User: The target is a HIT family protein from an unclassified Spiroplasma.

Target sequence: MNNCIFCKIINREIPAYIIYEDDDVLAFLDIEPISKGHTLIIPKKHYQNLTETSDELIMKMGVINKKIALNILNKLKPQGLNYLINQEAIAGQVIFHYHQHIIPKYDAKNGLTINQNIINNDSYNLETIKKEICIK

Starting binder: MTLKEIKLLYQKIIIDAMYEVAKKEYKKNGLDLNSEDGKKIKDWHENFSEESYYKMKKFMKDKFGINFLI

The two are predicted to dock like this:
Amino acid sequence: MNNCIFCKIINREIPAYIIYEDDDVLAFLDIEPISKGHTLIIPKKHYQNLTETSDELIMKMGVINKKIALNILNKLKPQGLNYLINQEAIAGQVIFHYHQHIIPKYDAKNGLTINQNIINNDSYNLETIKKEICIK
Amino acid sequence: MTLKEIKLLYQKIIIDAMYEVAKKEYKKNGLDLNSEDGKKIKDWHENFSEESYYKMKKFMKDKFGINFLI
């Protein structure tokens, strides 16, 4: 928390290119963007990741994400957008302060690209997995 | 802080995270951190610079398929 770079940005200890702010949420440009307009959206309260963030704040950030995305589409006119949330280091989370990315895509070759290693494996079946993770 | 200083701070945080993941994956997969590749990632981390950051970032993507973003 006290050593969190996003908390320092919230407290203005480190400058950022802020594009949205209210009492609960801050959004700012990534200074090492994958593409023009690459944006980070964070809660002002420190939660480590998505699943630890309060439901109320998740819902509010979803609406703000849409507002920012619509403005990017209108002003920067990308061909599409990627939305990315990484949870845990193995999935690429670097800062353990919940955040989500909006990454504009201007053409197929550039921007976010995803490597897939699809394991064709019969070690599980979909009915079993459904029963295990279905929310009743 | 200047933009350059903030950028280097971001890169330092990311390279530290990349190094921790690399160490865990090497140990988990029986790979040798004293190998030629292991020594490279150790050197890049210990001798941090913008150049070493981009080298490590490419290595992690190629080796483990992980894109490290702030």

All structures here are modeled, and the effects on binding are computed estimates that no experiment has tested.

What does Y10W+K61W+L69F do to the binder?

Expert: Predicted binding is about the same, so the starting design remains the current lead. In the binder's first helix, W10 keeps the tyrosine's contacts with target I5 and I31 and also reaches F28, D30 and L40. W61, in the third helix, rests against target N115, while F69, in the C-terminal tail, adds target L84 to I34 and H101. The larger rings touch more surface without an evident net benefit.

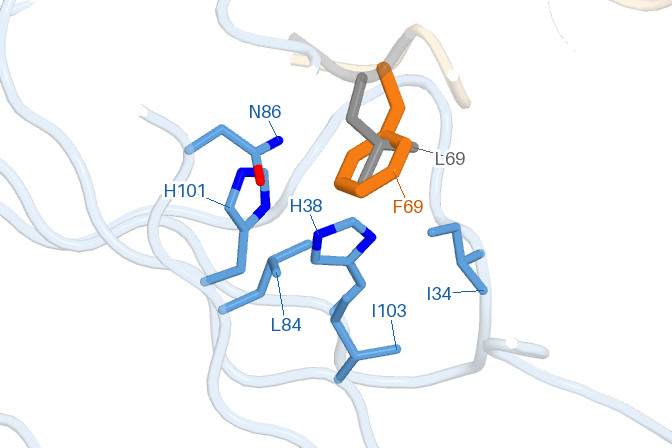
Binder L69F is shown with the old side chain in gray, the new one in orange, and target residues including I34, L84 and H101 in blue. Dashes in these pictures mark polar contacts in a single prediction; some don't hold up in repeat predictions, and the text doesn't count them.

User: What about M1E+L3I+Y53F?

Expert: The calculation has no preference between this design and the current lead. At the N-terminus, E1 gives up methionine's contact with target I14, while nearby I3 keeps target Y17 and adds I31. In the third helix, F53 lacks the hydroxyl that hydrogen-bonds to target E32, so that bond seems dispensable in this combination.

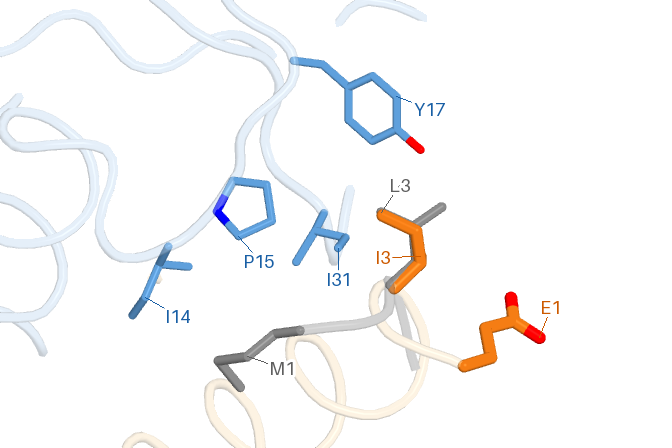
Binder L3I and M1E are shown with target I14, P15, Y17 and I31.

User: How does N67E fare?

Expert: By the model, it is about as likely to bind as the current lead. Binder N67, in the tail, only grazes target G92 and T113, and glutamate only grazes G92. The new charge probably has little to interact with.

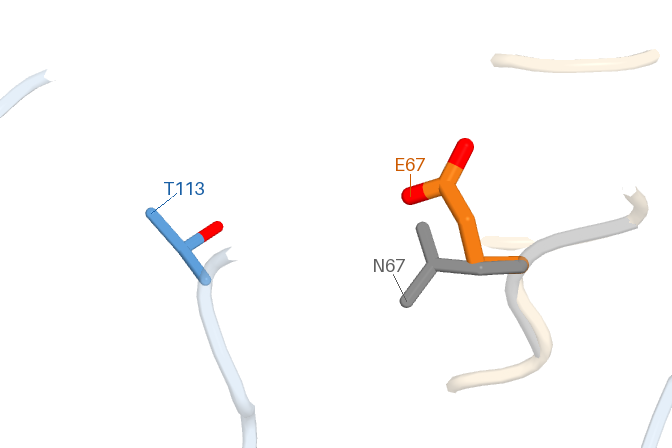
Binder N67E is shown with target T113.

User: And L69M?

Expert: It is neither favored nor disfavored by the calculation, and is not kept. The flexible methionine preserves leucine's hydrophobic contacts with target I34 and H101 and extends to L84. As with phenylalanine, reaching L84 brings no clear gain.

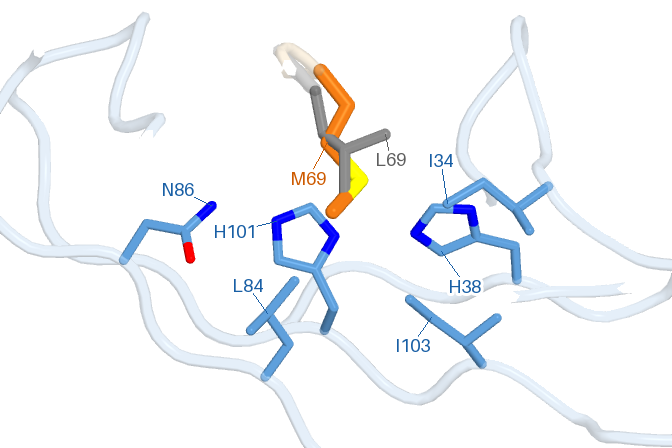
Binder L69M is shown among target I34, L84, N86 and H101.

User: What happens with L9K+Y54K+K61L?

Expert: This is an equally good predicted binder, and the current lead stays. K9, in the first helix, still lies against target I5, presumably through the hydrocarbon part of its side chain. In the third helix, K54 loses tyrosine's hydrogen bond to target E32, and L61 hardly reaches target N115. Again, losing a bond to E32 appears tolerable.

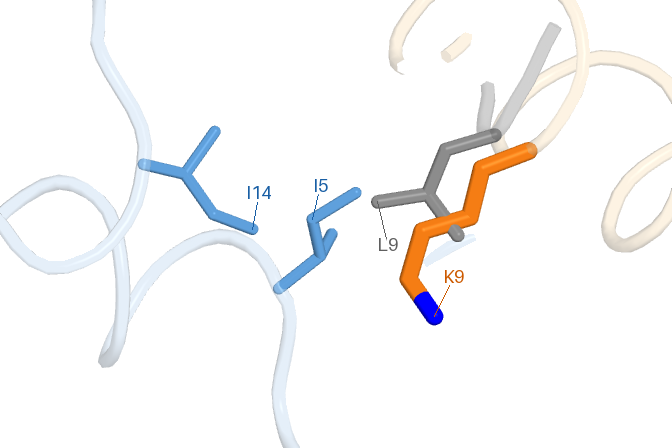
Binder L9K is shown with target I5 and I14.

User: What does I14R+V21A+L69N do?

Expert: It gives a poorer predicted binder and is dropped. In the current lead, first-helix I14 and V21 touch target V94 and A89, respectively, and L69 touches target I34 and H101. The model cannot place the variant reliably, so its contacts are unknown. Making hydrophobic contact residues charged, smaller or polar plausibly costs packing, but no single substitution can be blamed.

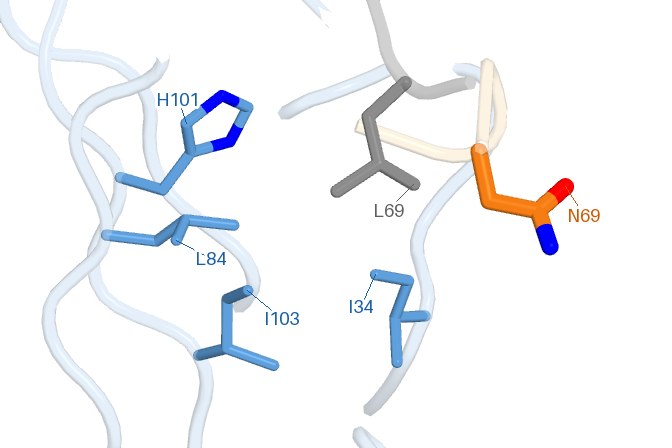
Binder L69N is shown with target I34, L84, H101 and I103.

User: How about K40L+F68L+L69M?

Expert: This design is predicted to bind far more tightly and becomes the current lead. In the tail, L68 keeps phenylalanine's contact with target V94. M69 trades target I34 for L84, retains H101 and forms a backbone-to-backbone hydrogen bond with G92. Binder position 40, in the second helix, has no lasting target contact before or after. Since L69M alone makes no difference, the gain seems to need at least one of its partners. Perhaps a smaller residue at 68 lets the tail settle differently.

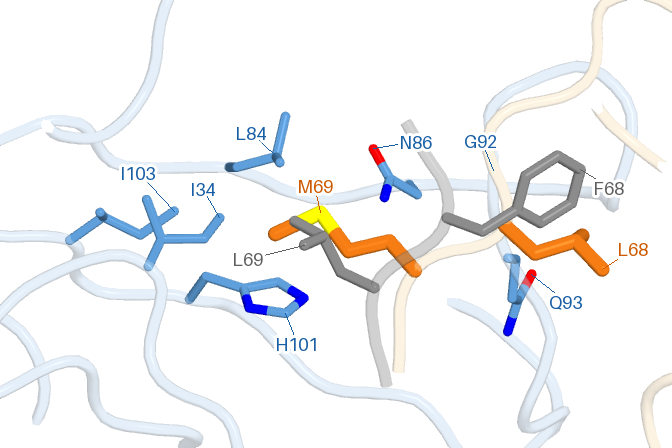
Binder L69M and F68L are shown with target I34, L84, G92 and H101.

User: What does I13H do on that background?

Expert: The calculation favors it, and it joins the current lead. H13, in the first helix, retains isoleucine's contacts with target I5 and I14, and both touches and hydrogen-bonds to target K8. Histidine offers a flat ring with polar nitrogens, which likely suits a spot where hydrophobic and polar groups meet. Binder I14 and A17 also gain contact with target V94.

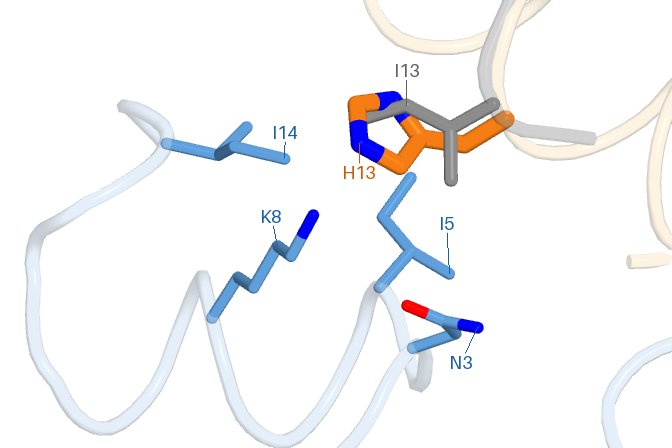
Binder I13H is shown with target N3, I5, K8 and I14.

User: And L3Q+N29R+N67E?

Expert: Predicted binding holds level, so none is carried forward. Q3 only brushes target Y17 and I31, which leucine sits against, while binder L3's neighbor along the helix, I6, shifts from I31 to Y17. R29, in the first helix, stays without a stable target contact, and E67 remains at the fringe of target G92.

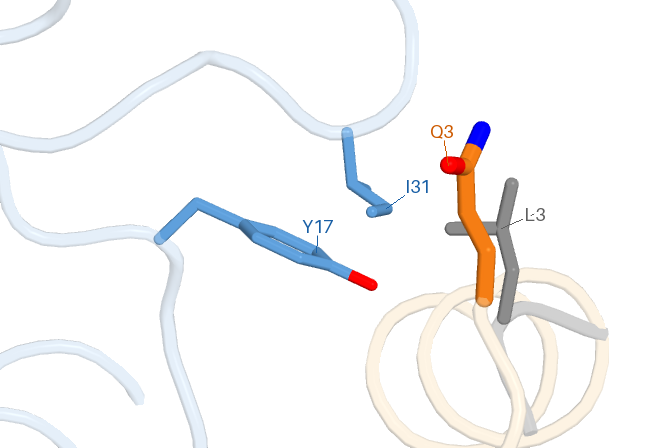
Binder L3Q is shown with target Y17 and I31.

User: What comes of I70V?

Expert: The model finds it no more or less likely to bind, and the current lead stands. Valine at the binder's C-terminus still touches target F6 and keeps the backbone hydrogen bond to H101, though not the one to H99. The shorter branched side chain appears sufficient.

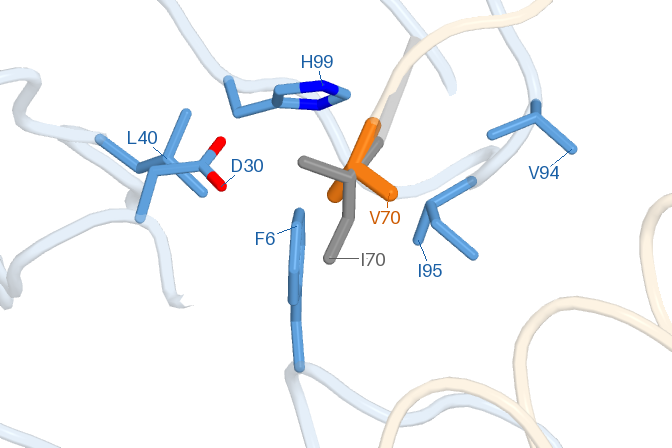
Binder I70V is shown with target F6, V94, I95 and H99.

User: What about M18S?

Expert: It is predicted to bind more weakly and is set aside. Binder M18, in the first helix, lies against target V94, which the short, polar serine scarcely reaches. Binder I14 and A17 lose their V94 contacts too. This suggests that the exposed valine needs hydrophobic cover from position 18.

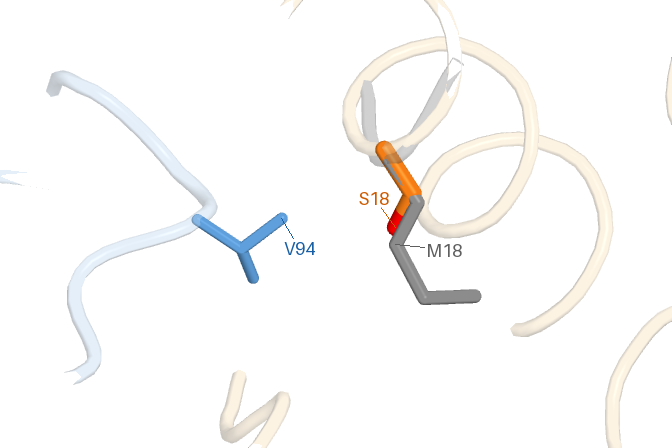
Binder M18S is shown with target V94.

User: How does L3Q+I6L+Y10H compare?

Expert: It is a comparable predicted binder, leaving the current lead in place. Along the first helix, Q3 keeps target Y17 but loses I31, and L6 adds target Y17 to P15 and I31. H10 loses tyrosine's contacts with target I9 and I14, yet retains I5, I31 and a hydrogen bond to the P15 backbone. A smaller ring that can still donate this bond may be enough.

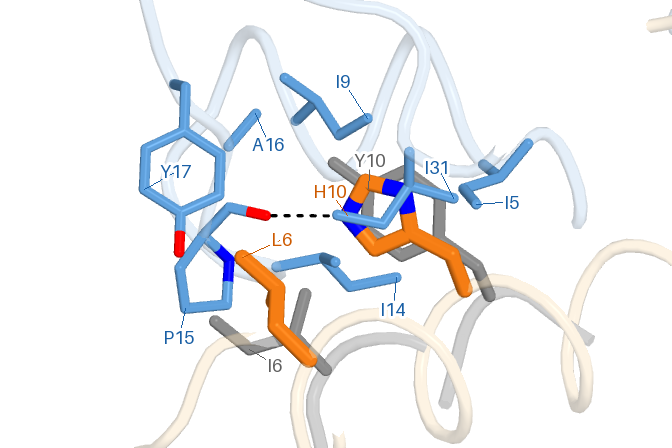
Binder Y10H and I6L are shown with target I5, I9, I14, P15, Y17 and I31.

User: What does I6L+L68A+I70V give?

Expert: This design is a better predicted binder and becomes the current lead. L6 touches target P15 and I31 as isoleucine does. A68 keeps target V94 while releasing A89 and G92. V70 now nestles against target F6, I95 and H99, and its backbone bonds to the backbones of V94 and I95 instead of to H99 and H101. I70V alone produces no such pairing, so the small alanine may give the tail room to reposition, although L68A is not tested alone.

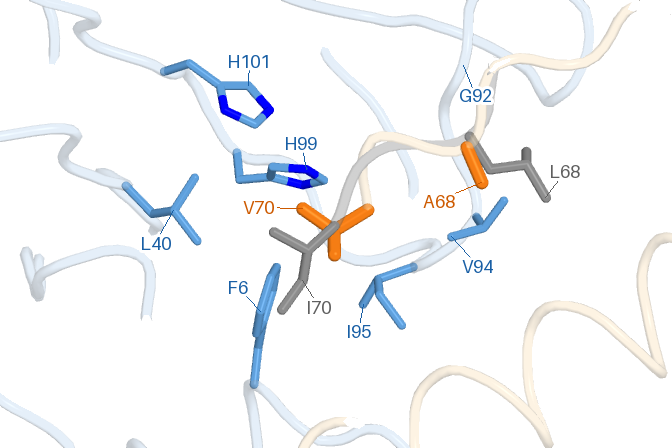
Binder I70V and L68A are shown with target F6, G92, V94, I95 and H99.

User: And Y10N+F64Y+G65W?

Expert: The calculation strongly disfavors it. N10 still touches target I5 and I31 but loses I9, I14 and the hydrogen bond to P15. Y64, in the third helix, and W65, just beyond it, only skim target I90, like their predecessors. Binder V70 also loses its backbone pairing. The tolerated H10 keeps the P15 bond, so asparagine may be too short here, but the other substitutions could also be disturbing the tail.

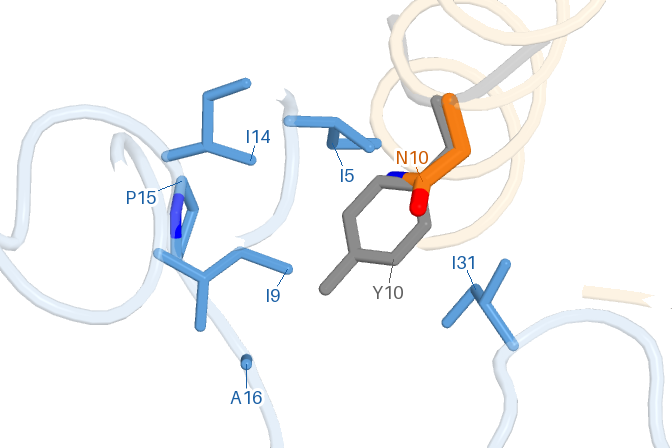
Binder Y10N is shown with target I5, I9, I14, P15 and I31.

User: What happens with M18I?

Expert: It is predicted to bind about as tightly, and the current lead keeps methionine. Isoleucine maintains the contact with target V94. Taken with the serine result, this suggests that hydrophobic bulk matters more here than exact shape.

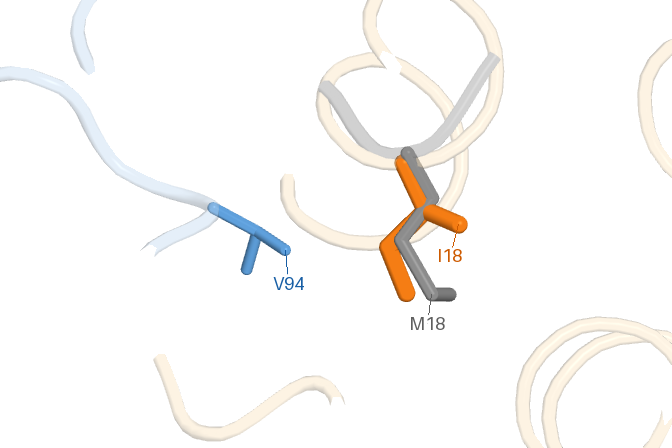
Binder M18I is shown with target V94.

User: How about Y54P+F64Y+I66A?

Expert: By the model, this design is far less likely to bind. In the tail, A66 gives up isoleucine's packing against target A89 and I90, although Y64 now touches both. P54 loses the hydrogen bond to target E32, and proline may distort the third helix. The tail's backbone bonds to target G92 and V94 also disappear. Lysine at 54 is tolerated in an earlier combination, so the lost E32 bond alone is an unlikely explanation.

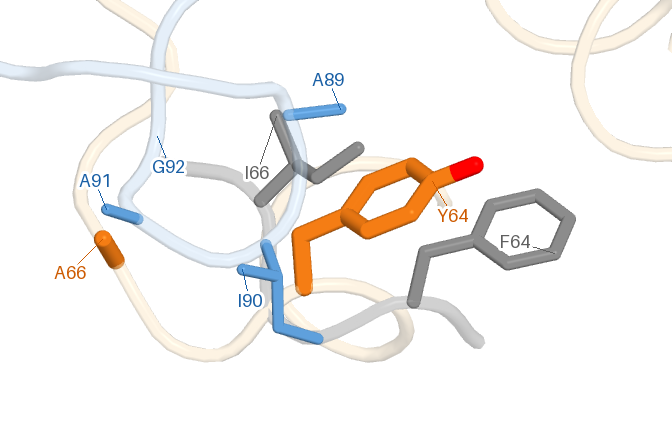
Binder I66A and F64Y are shown with target A89, I90, A91 and G92, with the old binder superimposed on the new pose.

User: What does K7E+L9G+I66R do?

Expert: It is a much poorer predicted binder, so the current lead stays. In the first helix, E7 moves into closer contact with target I31, while G9 loses target I14 and may loosen the helix. R66 leaves target A89 and I90 and only grazes G92 and N115. A new salt bridge between binder K57 and target E32 does not make up the difference. Both replacements of I66 remove the same hydrophobic contacts, which hints at their importance, but each comes with a potential helix breaker.

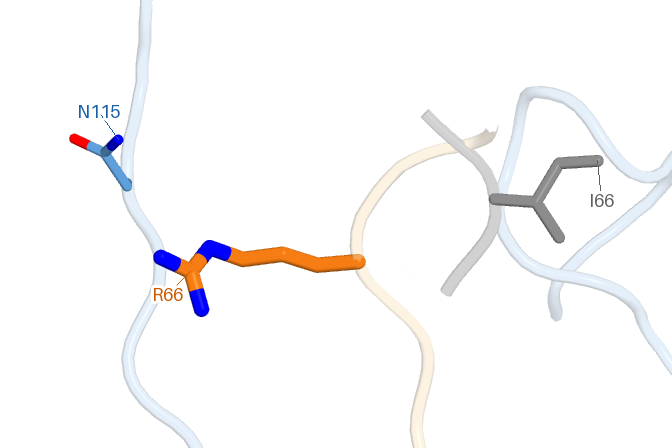
Binder I66R is shown with target N115, with the old binder superimposed on the new pose.

User: Which design comes out best overall?

Expert: The current lead, carrying I6L+I13H+K40L+F68A+L69M+I70V relative to the start. It is a far better predicted binder than the starting design, and its interface is modeled with confidence.

Final sequence: MTLKELKLLYQKHIIDAMYEVAKKEYKKNGLDLNSEDGKLIKDWHENFSEESYYKMKKFMKDKFGINAMV

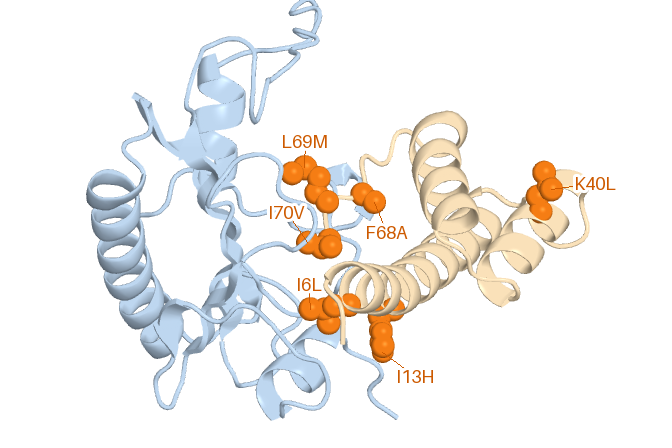
The whole final complex is shown with the target in pale blue, the binder in pale orange, and side chains that differ from the start as orange spheres.

User: What does this target want from a binder?

Expert: The predictions favor a largely hydrophobic helix face with well-placed hydrogen bonds. Binder L3, L6 and L9 cover target I14, P15, Y17 and I31, with some freedom of side chain. Position 10 appears to suit a ring that bonds to the target P15 backbone, position 13 a histidine that reaches target K8, and position 18 a methionine or isoleucine over target V94. Binder Q11, Y53 and Y54 hydrogen-bond to target E32, though either tyrosine seems replaceable in the starting design.

They also favor a tail that pairs with the backbone of target G92, V94 and I95. In the best combination, binder I66 covers target A89 and I90, position 68 is small, M69 meets target L84, and V70 meets target F6, I95 and H99.

The clearest thing to avoid is a small polar residue at 18. The combined substitutions also argue, less certainly, against asparagine at 10, alanine or arginine at 66, tyrosine at 64, proline or glycine within the helices, and removing several hydrophobic contacts at once. Simply adding larger aromatic side chains brings no predicted gain.